The target is a response regulator receiver domain-containing protein from Desulfobaculum.

Target sequence: MHVLLVEDECITRECARLSLQDHGYTVTAVPNGHEAVELAKKSPWNIDVVFMDLQMPIMDGREAAKQLKNIPAAQDTPIVAVSACDTCDSQNCTQNGFAYCLAKPYNVLDLLRKLKEVFPSTHS

Starting minibinder: SKEEEIEELLEQLRELRKHNRDFVEEVIEEYPGEEEEEEADRIVRENQEEYMRALREILEKLQEVEQQ

In silico complex, binder last:
Amino acid sequence: MHVLLVEDECITRECARLSLQDHGYTVTAVPNGHEAVELAKKSPWNIDVVFMDLQMPIMDGREAAKQLKNIPAAQDTPIVAVSACDTCDSQNCTQNGFAYCLAKPYNVLDLLRKLKEVFPSTHS
Amino acid sequence: SKEEEIEELLEQLRELRKHNRDFVEEVIEEYPGEEEEEEADRIVRENQEEYMRALREILEKLQEVEQQ
Repeated sequence: MHVLLVEDECITRECARLSLQDHGYTVTAVPNGHEAVELAKKSPWNIDVVFMDLQMPIMDGREAAKQLKNIPAAQDTPIVAVSACDTCDSQNCTQNGFAYCLAKPYNVLDLLRKLKEVFPSTHS
Repeated sequence: SKEEEIEELLEQLRELRKHNRDFVEEVIEEYPGEEEEEEADRIVRENQEEYMRALREILEKLQEVEQQ
């Protein structure tokens, strides 16, 4: 299972990446949505899920998600909206075009639980 | 040497990661149910702040050594 983590704060990004790796996930971490889109253009795209921080100052994560959906390799990859807003629920997430959301601040348990929700397999 | 200093920092990083992973797994085992999620989250949140501080120190030292 390969996770793309899009997060602009370095220590938050590294903590999440290392924690997921230590629990058996393959992780690619990038600092912004532009880097995520560039990764999809450079194939091979082997990402099973994207965690997209919507609160990044340089590029709106909503714009990056739209661009990913226009790239054939990435268009079917589920995107989890990561937001510090208090309206991060399923209804707000659906209105913004994301099937999943994760509230900030999050810890490693929040990440692991979300991955089980996205991929409810028997060996998760 | 520079290479020896980097390897020592990488070993510290491996030990920090192992300790953190073992702690989180212990919490998962001790608090496995949905009704226990808030207590598990509280415990892990406190540990995660300490982990991030230690991680920051190691990563900053690695960056400094590599720039020598």

Everything said here about structures and binding comes from computational prediction, not from measurement.

The first mutant carries R21K and Q48E, and its predicted binding strength is lower than that of the starting design. On the binder's first helix, R21 packs against target D22 and hydrogen-bonds to its backbone, while lysine keeps only the packing. On the second helix, E48 lies against target N107 as glutamine did, but brings a negative charge. Binder R45 gains a salt bridge to target D110, yet either mutation could outweigh that. The starting design remains the current lead.

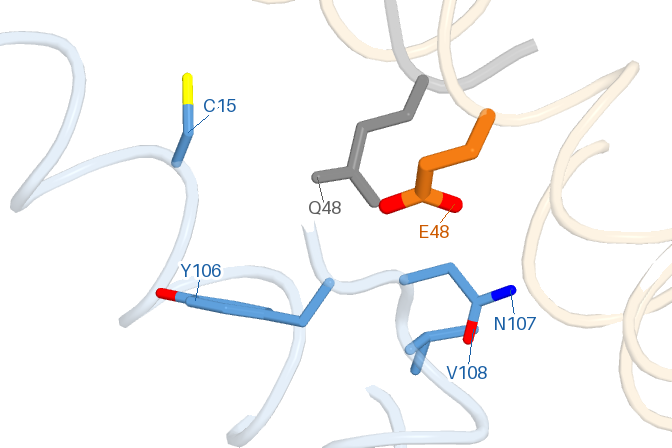
Q48E beside target C15, Y106, N107 and V108, with the old side chain gray, the new one orange and target residues blue. Each close-up shows one of several predicted models, with close polar atoms joined by dashes; only those that persist from model to model count as bonds in the text.

Next comes R17I, which seems to hurt predicted binding badly. R17, on the first helix, lays its long side chain against target L18 and D22 and forms a salt bridge with D22. Isoleucine is short, branched and uncharged, and the mutant has no reliable modelled pose. The arginine probably anchors this helix.

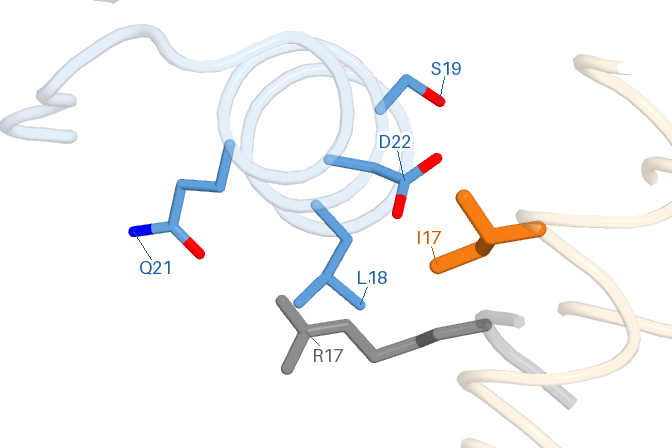
R17I with target L18, S19, Q21 and D22.

Following E37F, D41N, Q48H and Y51F, all on the second helix, predicted binding is greatly reduced. F37 adds target L109 to its predecessor's contact with R113. N41 trades a salt bridge to target R113 for hydrogen bonds to N107 and D110. H48 and F51 keep their target partners, N107 and C15. Elsewhere, binder R17, L55 and L59 lose some packing, but no single mutation can be blamed.

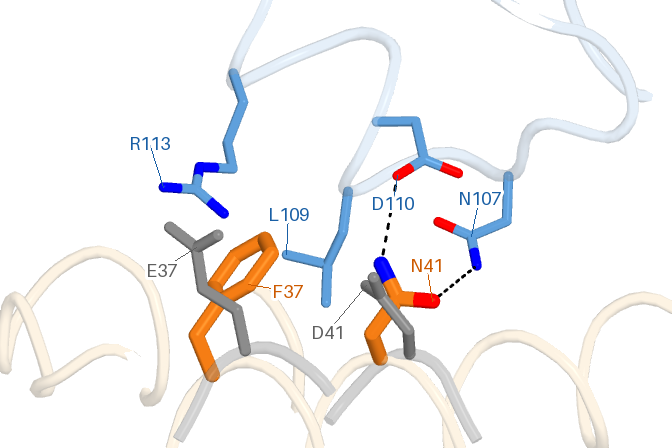
D41N and E37F with target N107, L109, D110 and R113.

There is reason to expect that E25D makes binding stronger. Both acids hydrogen-bond from the first helix to target H23, so the contacts do not explain the gain, although the shorter aspartate may lose less freedom on binding. This mutant becomes the current lead.

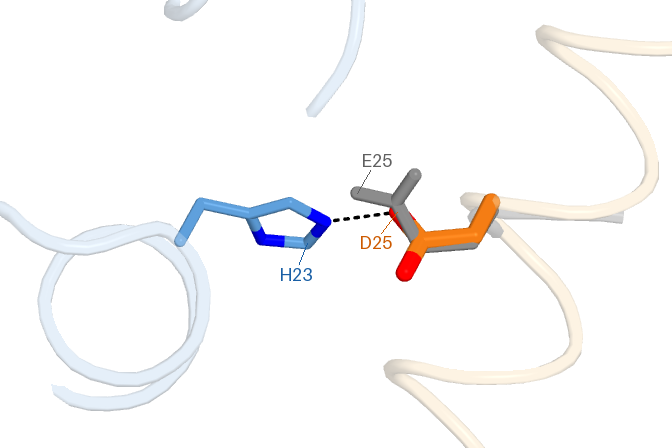
E25D with target H23.

The combination of K18Q, R21K, D41N and Y51F is predicted to be favorable for binding. Binder D41 sits near target D110, where like charges repel. Neutral N41 instead hydrogen-bonds to target D110 and R113 and makes a backbone hydrogen bond with N107. This is a plausible source of the gain, though it is not tested alone. Position 18 has no lasting target contact either way, K21 again keeps only its packing on D22, and F51 still rests on C15. All four mutations are carried forward.

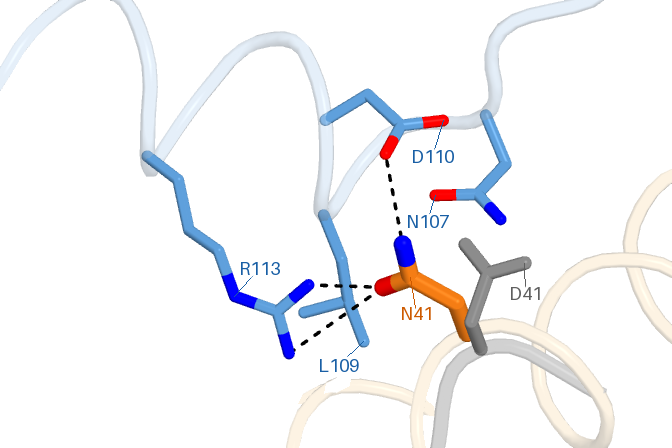
D41N with target N107, L109, D110 and R113.

One would expect the Q48H mutant to bind more weakly than the current lead. In that lead, Q48 packs against target C15 and N107 and hydrogen-bonds to the backbone of Y106 and V108. Histidine retains only the Y106 and N107 contacts, and binder N41 loses its backbone bond to N107. A flexible amide apparently suits this loop better than a ring, so Q48 stays.

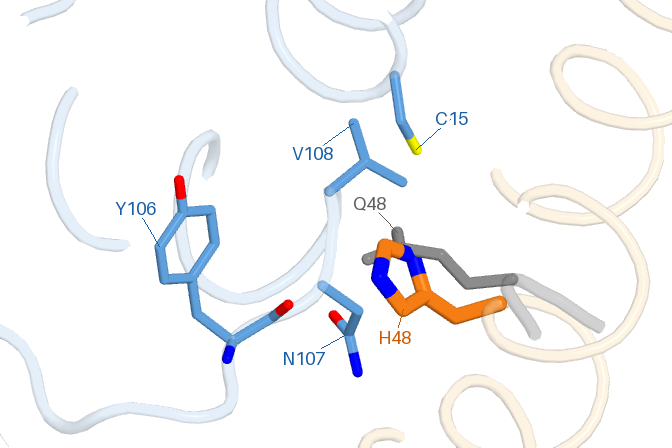
Q48H with target C15, Y106, N107 and V108.

For L62M, predicted binding strength seems level with the current lead. Neither side chain, late in the second helix, touches the target consistently, which probably explains the indifference. Leucine is retained.

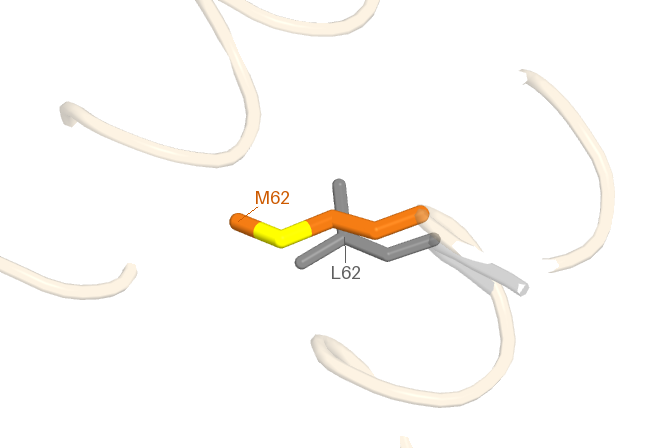
L62M, with no target residue near enough to be drawn.

Taken together, D25N, N41K, L55M and R56H seem to hurt predicted binding severely. No dependable pose emerges, so we can only see what is put at risk: the D25 bond to target H23, the polar network around N41, the packing of L55 against target E14, C15 and L18, and that of R56 against I11. Their shares of the loss cannot be separated.

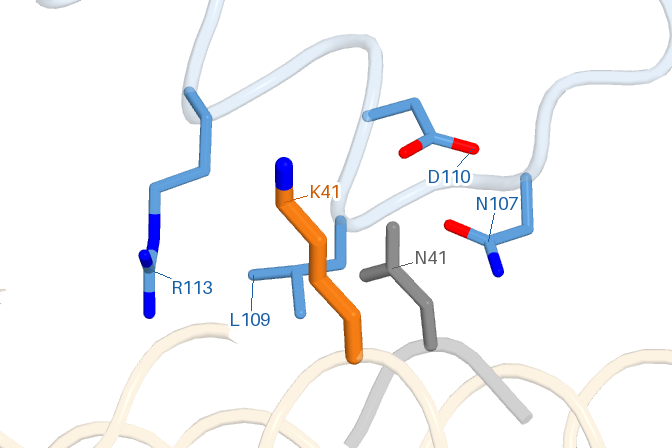
N41K with target N107, L109, D110 and R113.

With V44P, modelled binding is reduced. Valine packs against target N107 and L109, whereas proline only grazes L109. The binder shifts and makes some new contacts, but loses the D25 bond to H23, the N41 backbone bond to N107 and the E37 packing on R113. Proline lacks the backbone NH that a helix needs, so it may distort the second helix.

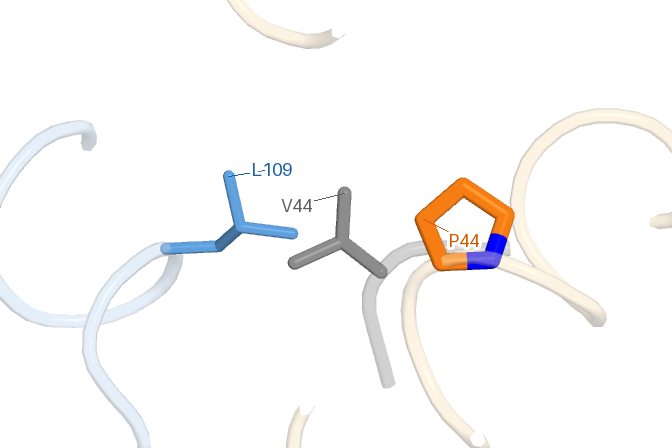
V44P with target L109, the old binder laid onto the new pose.

E37F and R45S together can be expected to make binding stronger. F37 gives up the glutamate's salt bridge to target R113 but packs against both R113 and L109, a setting that suits an aromatic ring. R45 only brushes target N107, whereas the small S45 hydrogen-bonds to it. Binder N41 loses its bond to R113. Either mutation may supply the gain, and both enter the current lead.

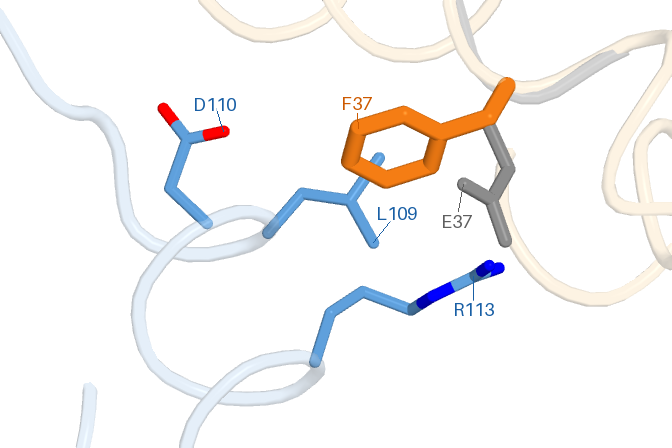
E37F with target L109, D110 and R113.

The pair R17L and R56Y is predicted to be highly unfavorable for binding, and gives no trustworthy pose. Leucine cannot form the salt bridge to target D22, and tyrosine replaces the flexible arginine lying against target I11. Given R17I, the first mutation could be enough to explain this.

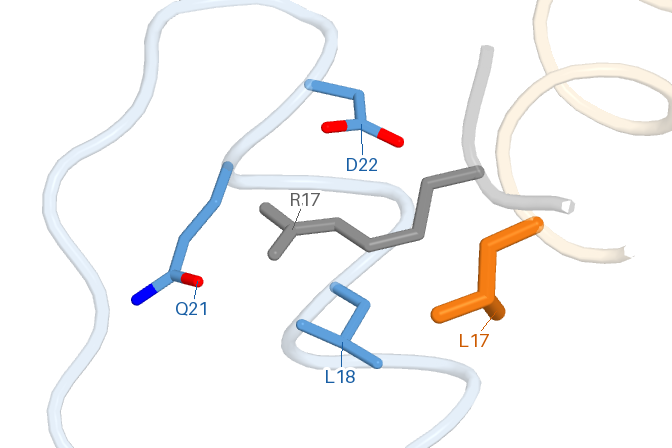
R17L with target L18, Q21 and D22.

One would expect a mutant with R17S, N20S, F37M and L59N to bind far more weakly than the current lead. S17 hydrogen-bonds to target D22 but loses the salt bridge and the packing, and S20 gives up a faint contact with S19. M37 reaches target R113 but not L109, while N59 moves from E14 to I11. Binder V24 also leaves H23. Losing R17 is again a likely contributor.

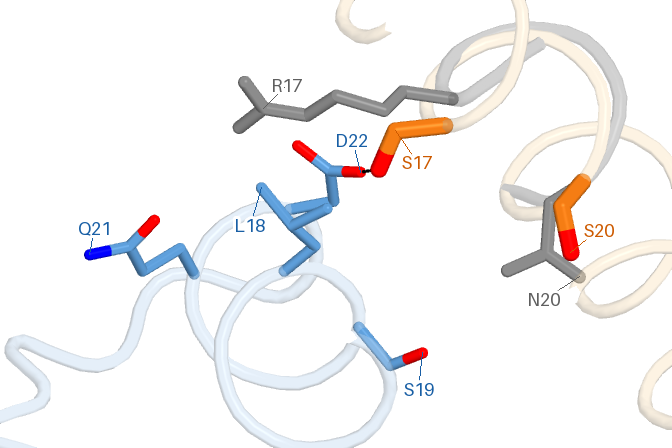
R17S and N20S with target L18, S19, Q21 and D22.

Predicted binding strength for E34D seems far lower than for the current lead. E34, on the second helix, only skims target R113, and aspartate makes no steady contact. Packing changes further along, with binder M52, L55 and L59 leaving target T12, L18 and E14 as other contacts form. The small local change does not explain so large a drop.

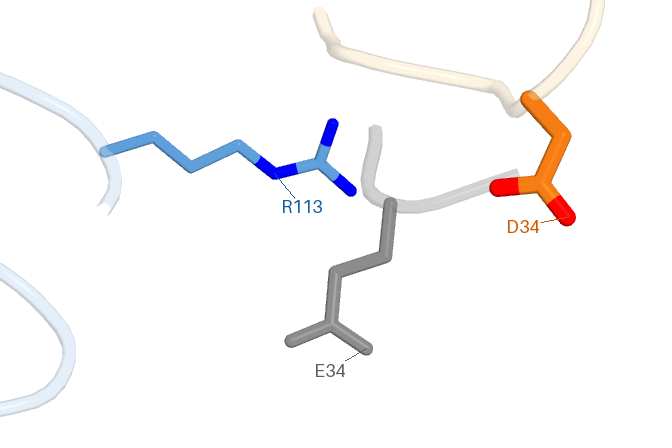
E34D with target R113, the old binder laid onto the new pose.

The set D25Y, I28F, N41L and L59R seems to hurt predicted binding heavily, leaving no credible pose. Bulky rings replace the residues that meet target H23 and L109, leucine cannot make the asparagine's side-chain hydrogen bonds, and arginine replaces the leucine against target E14. Any of these could be responsible.

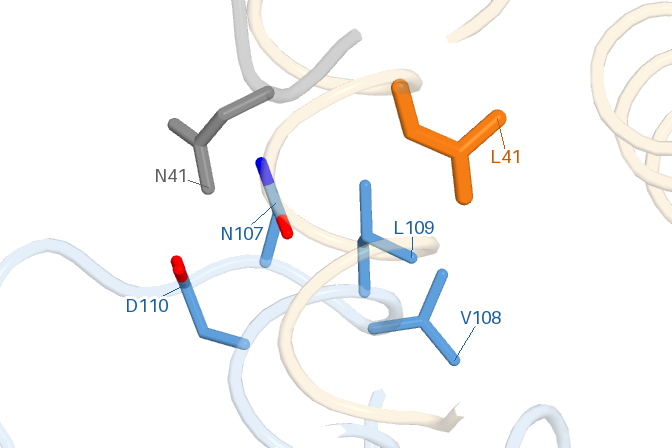
N41L with target N107, V108, L109 and D110, the mutant laid onto the earlier design's pose.

Following R17N and V24K, predicted binding is sharply reduced, and the binder cannot be placed with confidence. Asparagine removes the charge that pairs with target D22. Lysine puts a charge where valine packs against target H23 and V108, which may add to the cost.

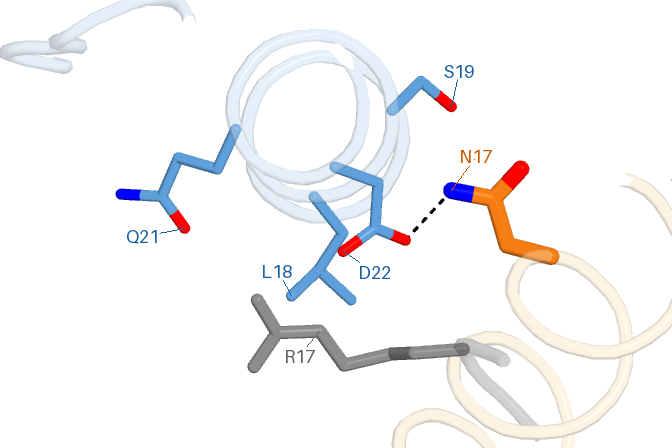
R17N with target L18, S19, Q21 and D22.

There is reason to expect that K21Y with D25E makes binding neither stronger nor weaker. Y21 adds target H23 to the packing on D22, and E25 keeps the hydrogen bond to H23. Since aspartate was favored earlier, the two effects may cancel. Neither mutation is kept.

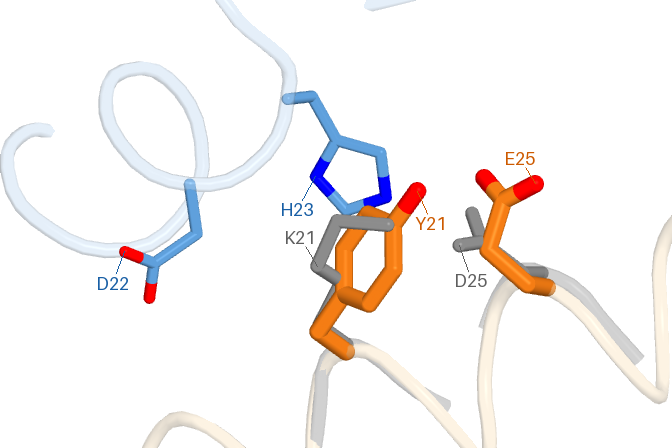
K21Y and D25E with target D22 and H23.

F37Y is predicted to be roughly neutral for binding. The ring still packs against target L109 and R113, and its hydroxyl adds a hydrogen bond to D110. That bond may only repay the cost of stripping water from its partners. F37 stays.

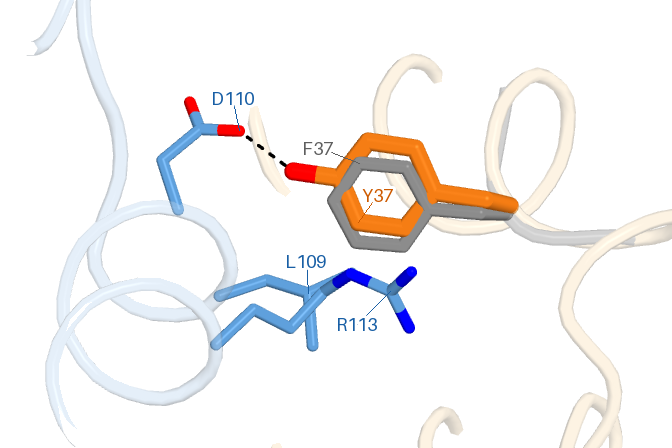
F37Y with target L109, D110 and R113.

One would expect the mutant with R17N and F51L to bind much more weakly than the current lead. N17 keeps just a hydrogen bond to target D22, and L51 scarcely reaches C15, on which the ring packed. Nearby contacts rearrange, and binder I28 leaves target L109. Both mutations thin the interface, so the contribution of F51L is uncertain.

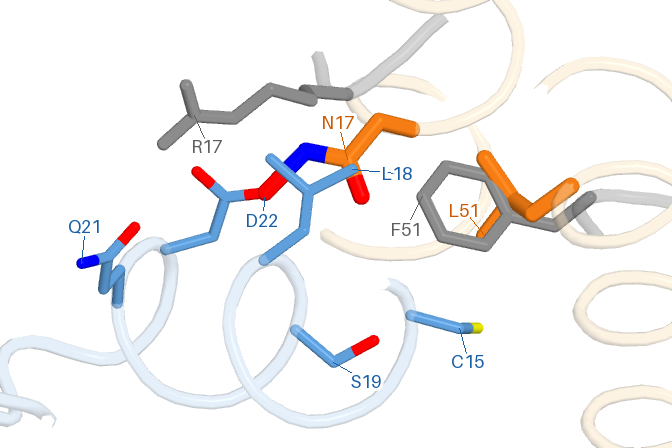
R17N and F51L with target C15, L18, S19, Q21 and D22.

With R17K and L55W, predicted binding strength seems far below that of the current lead. Despite its charge, K17 touches only target L18 and forms no salt bridge to D22. W55 keeps L18 but loses E14 and C15, perhaps because it is too bulky. Binder V24 and D25 also lose target H23. Lysine may be a poor substitute for arginine here, but the tryptophan clouds that conclusion.

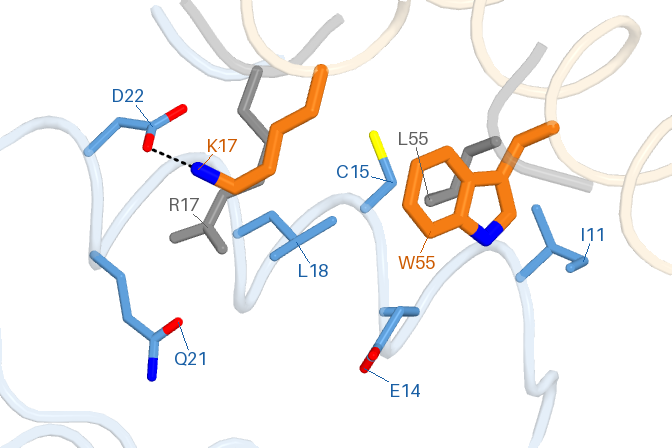
L55W and R17K with target I11, E14, C15, L18, Q21 and D22.

The best design overall carries K18Q, R21K, E25D, E37F, D41N, R45S and Y51F. It has a confidently modelled interface and is predicted to bind far better than the starting design.

Final sequence: SKEEEIEELLEQLRELRQHNKDFVDEVIEEYPGEEEFEEANRIVSENQEEFMRALREILEKLQEVEQQ

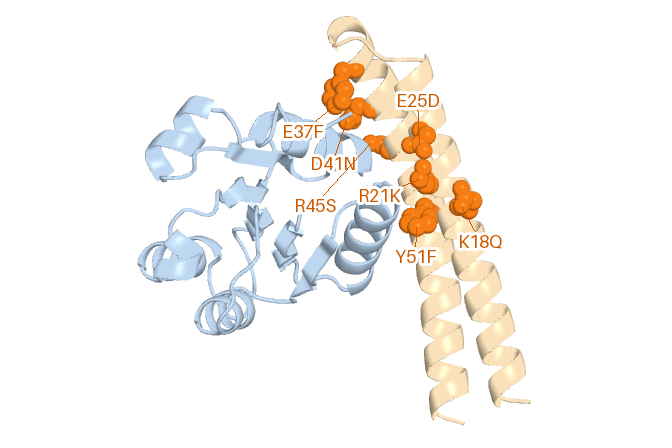
The final complex, with the target pale blue, the binder pale orange and side chains that differ from the start shown as orange spheres.

On the binder's first helix, the predictions favor arginine at 17, against target L18 and D22. Every mutant that replaces it fares far worse. They also favor aspartate at 25 for target H23, with hydrophobic V24 and I28 retained against V108 and L109.

On the second helix, they favor neutral polar residues facing the target's stretch from Y106 to D110: glutamine at 48 and, on evidence from combined mutations, asparagine at 41 and serine at 45. An aromatic ring at 37 and valine at 44 cover target L109. Further along, F51, M52, L55, R56 and L59 provide mostly hydrophobic packing on the target helix from I11 to L18, though none is tested alone.

The predictions argue against losing R17, placing proline at 44 or histidine at 48, and shortening E34. More tentatively, they disfavor an acid at 41, next to target D110. They also show that an added contact, such as the hydrogen bond from Y37, need not improve a design.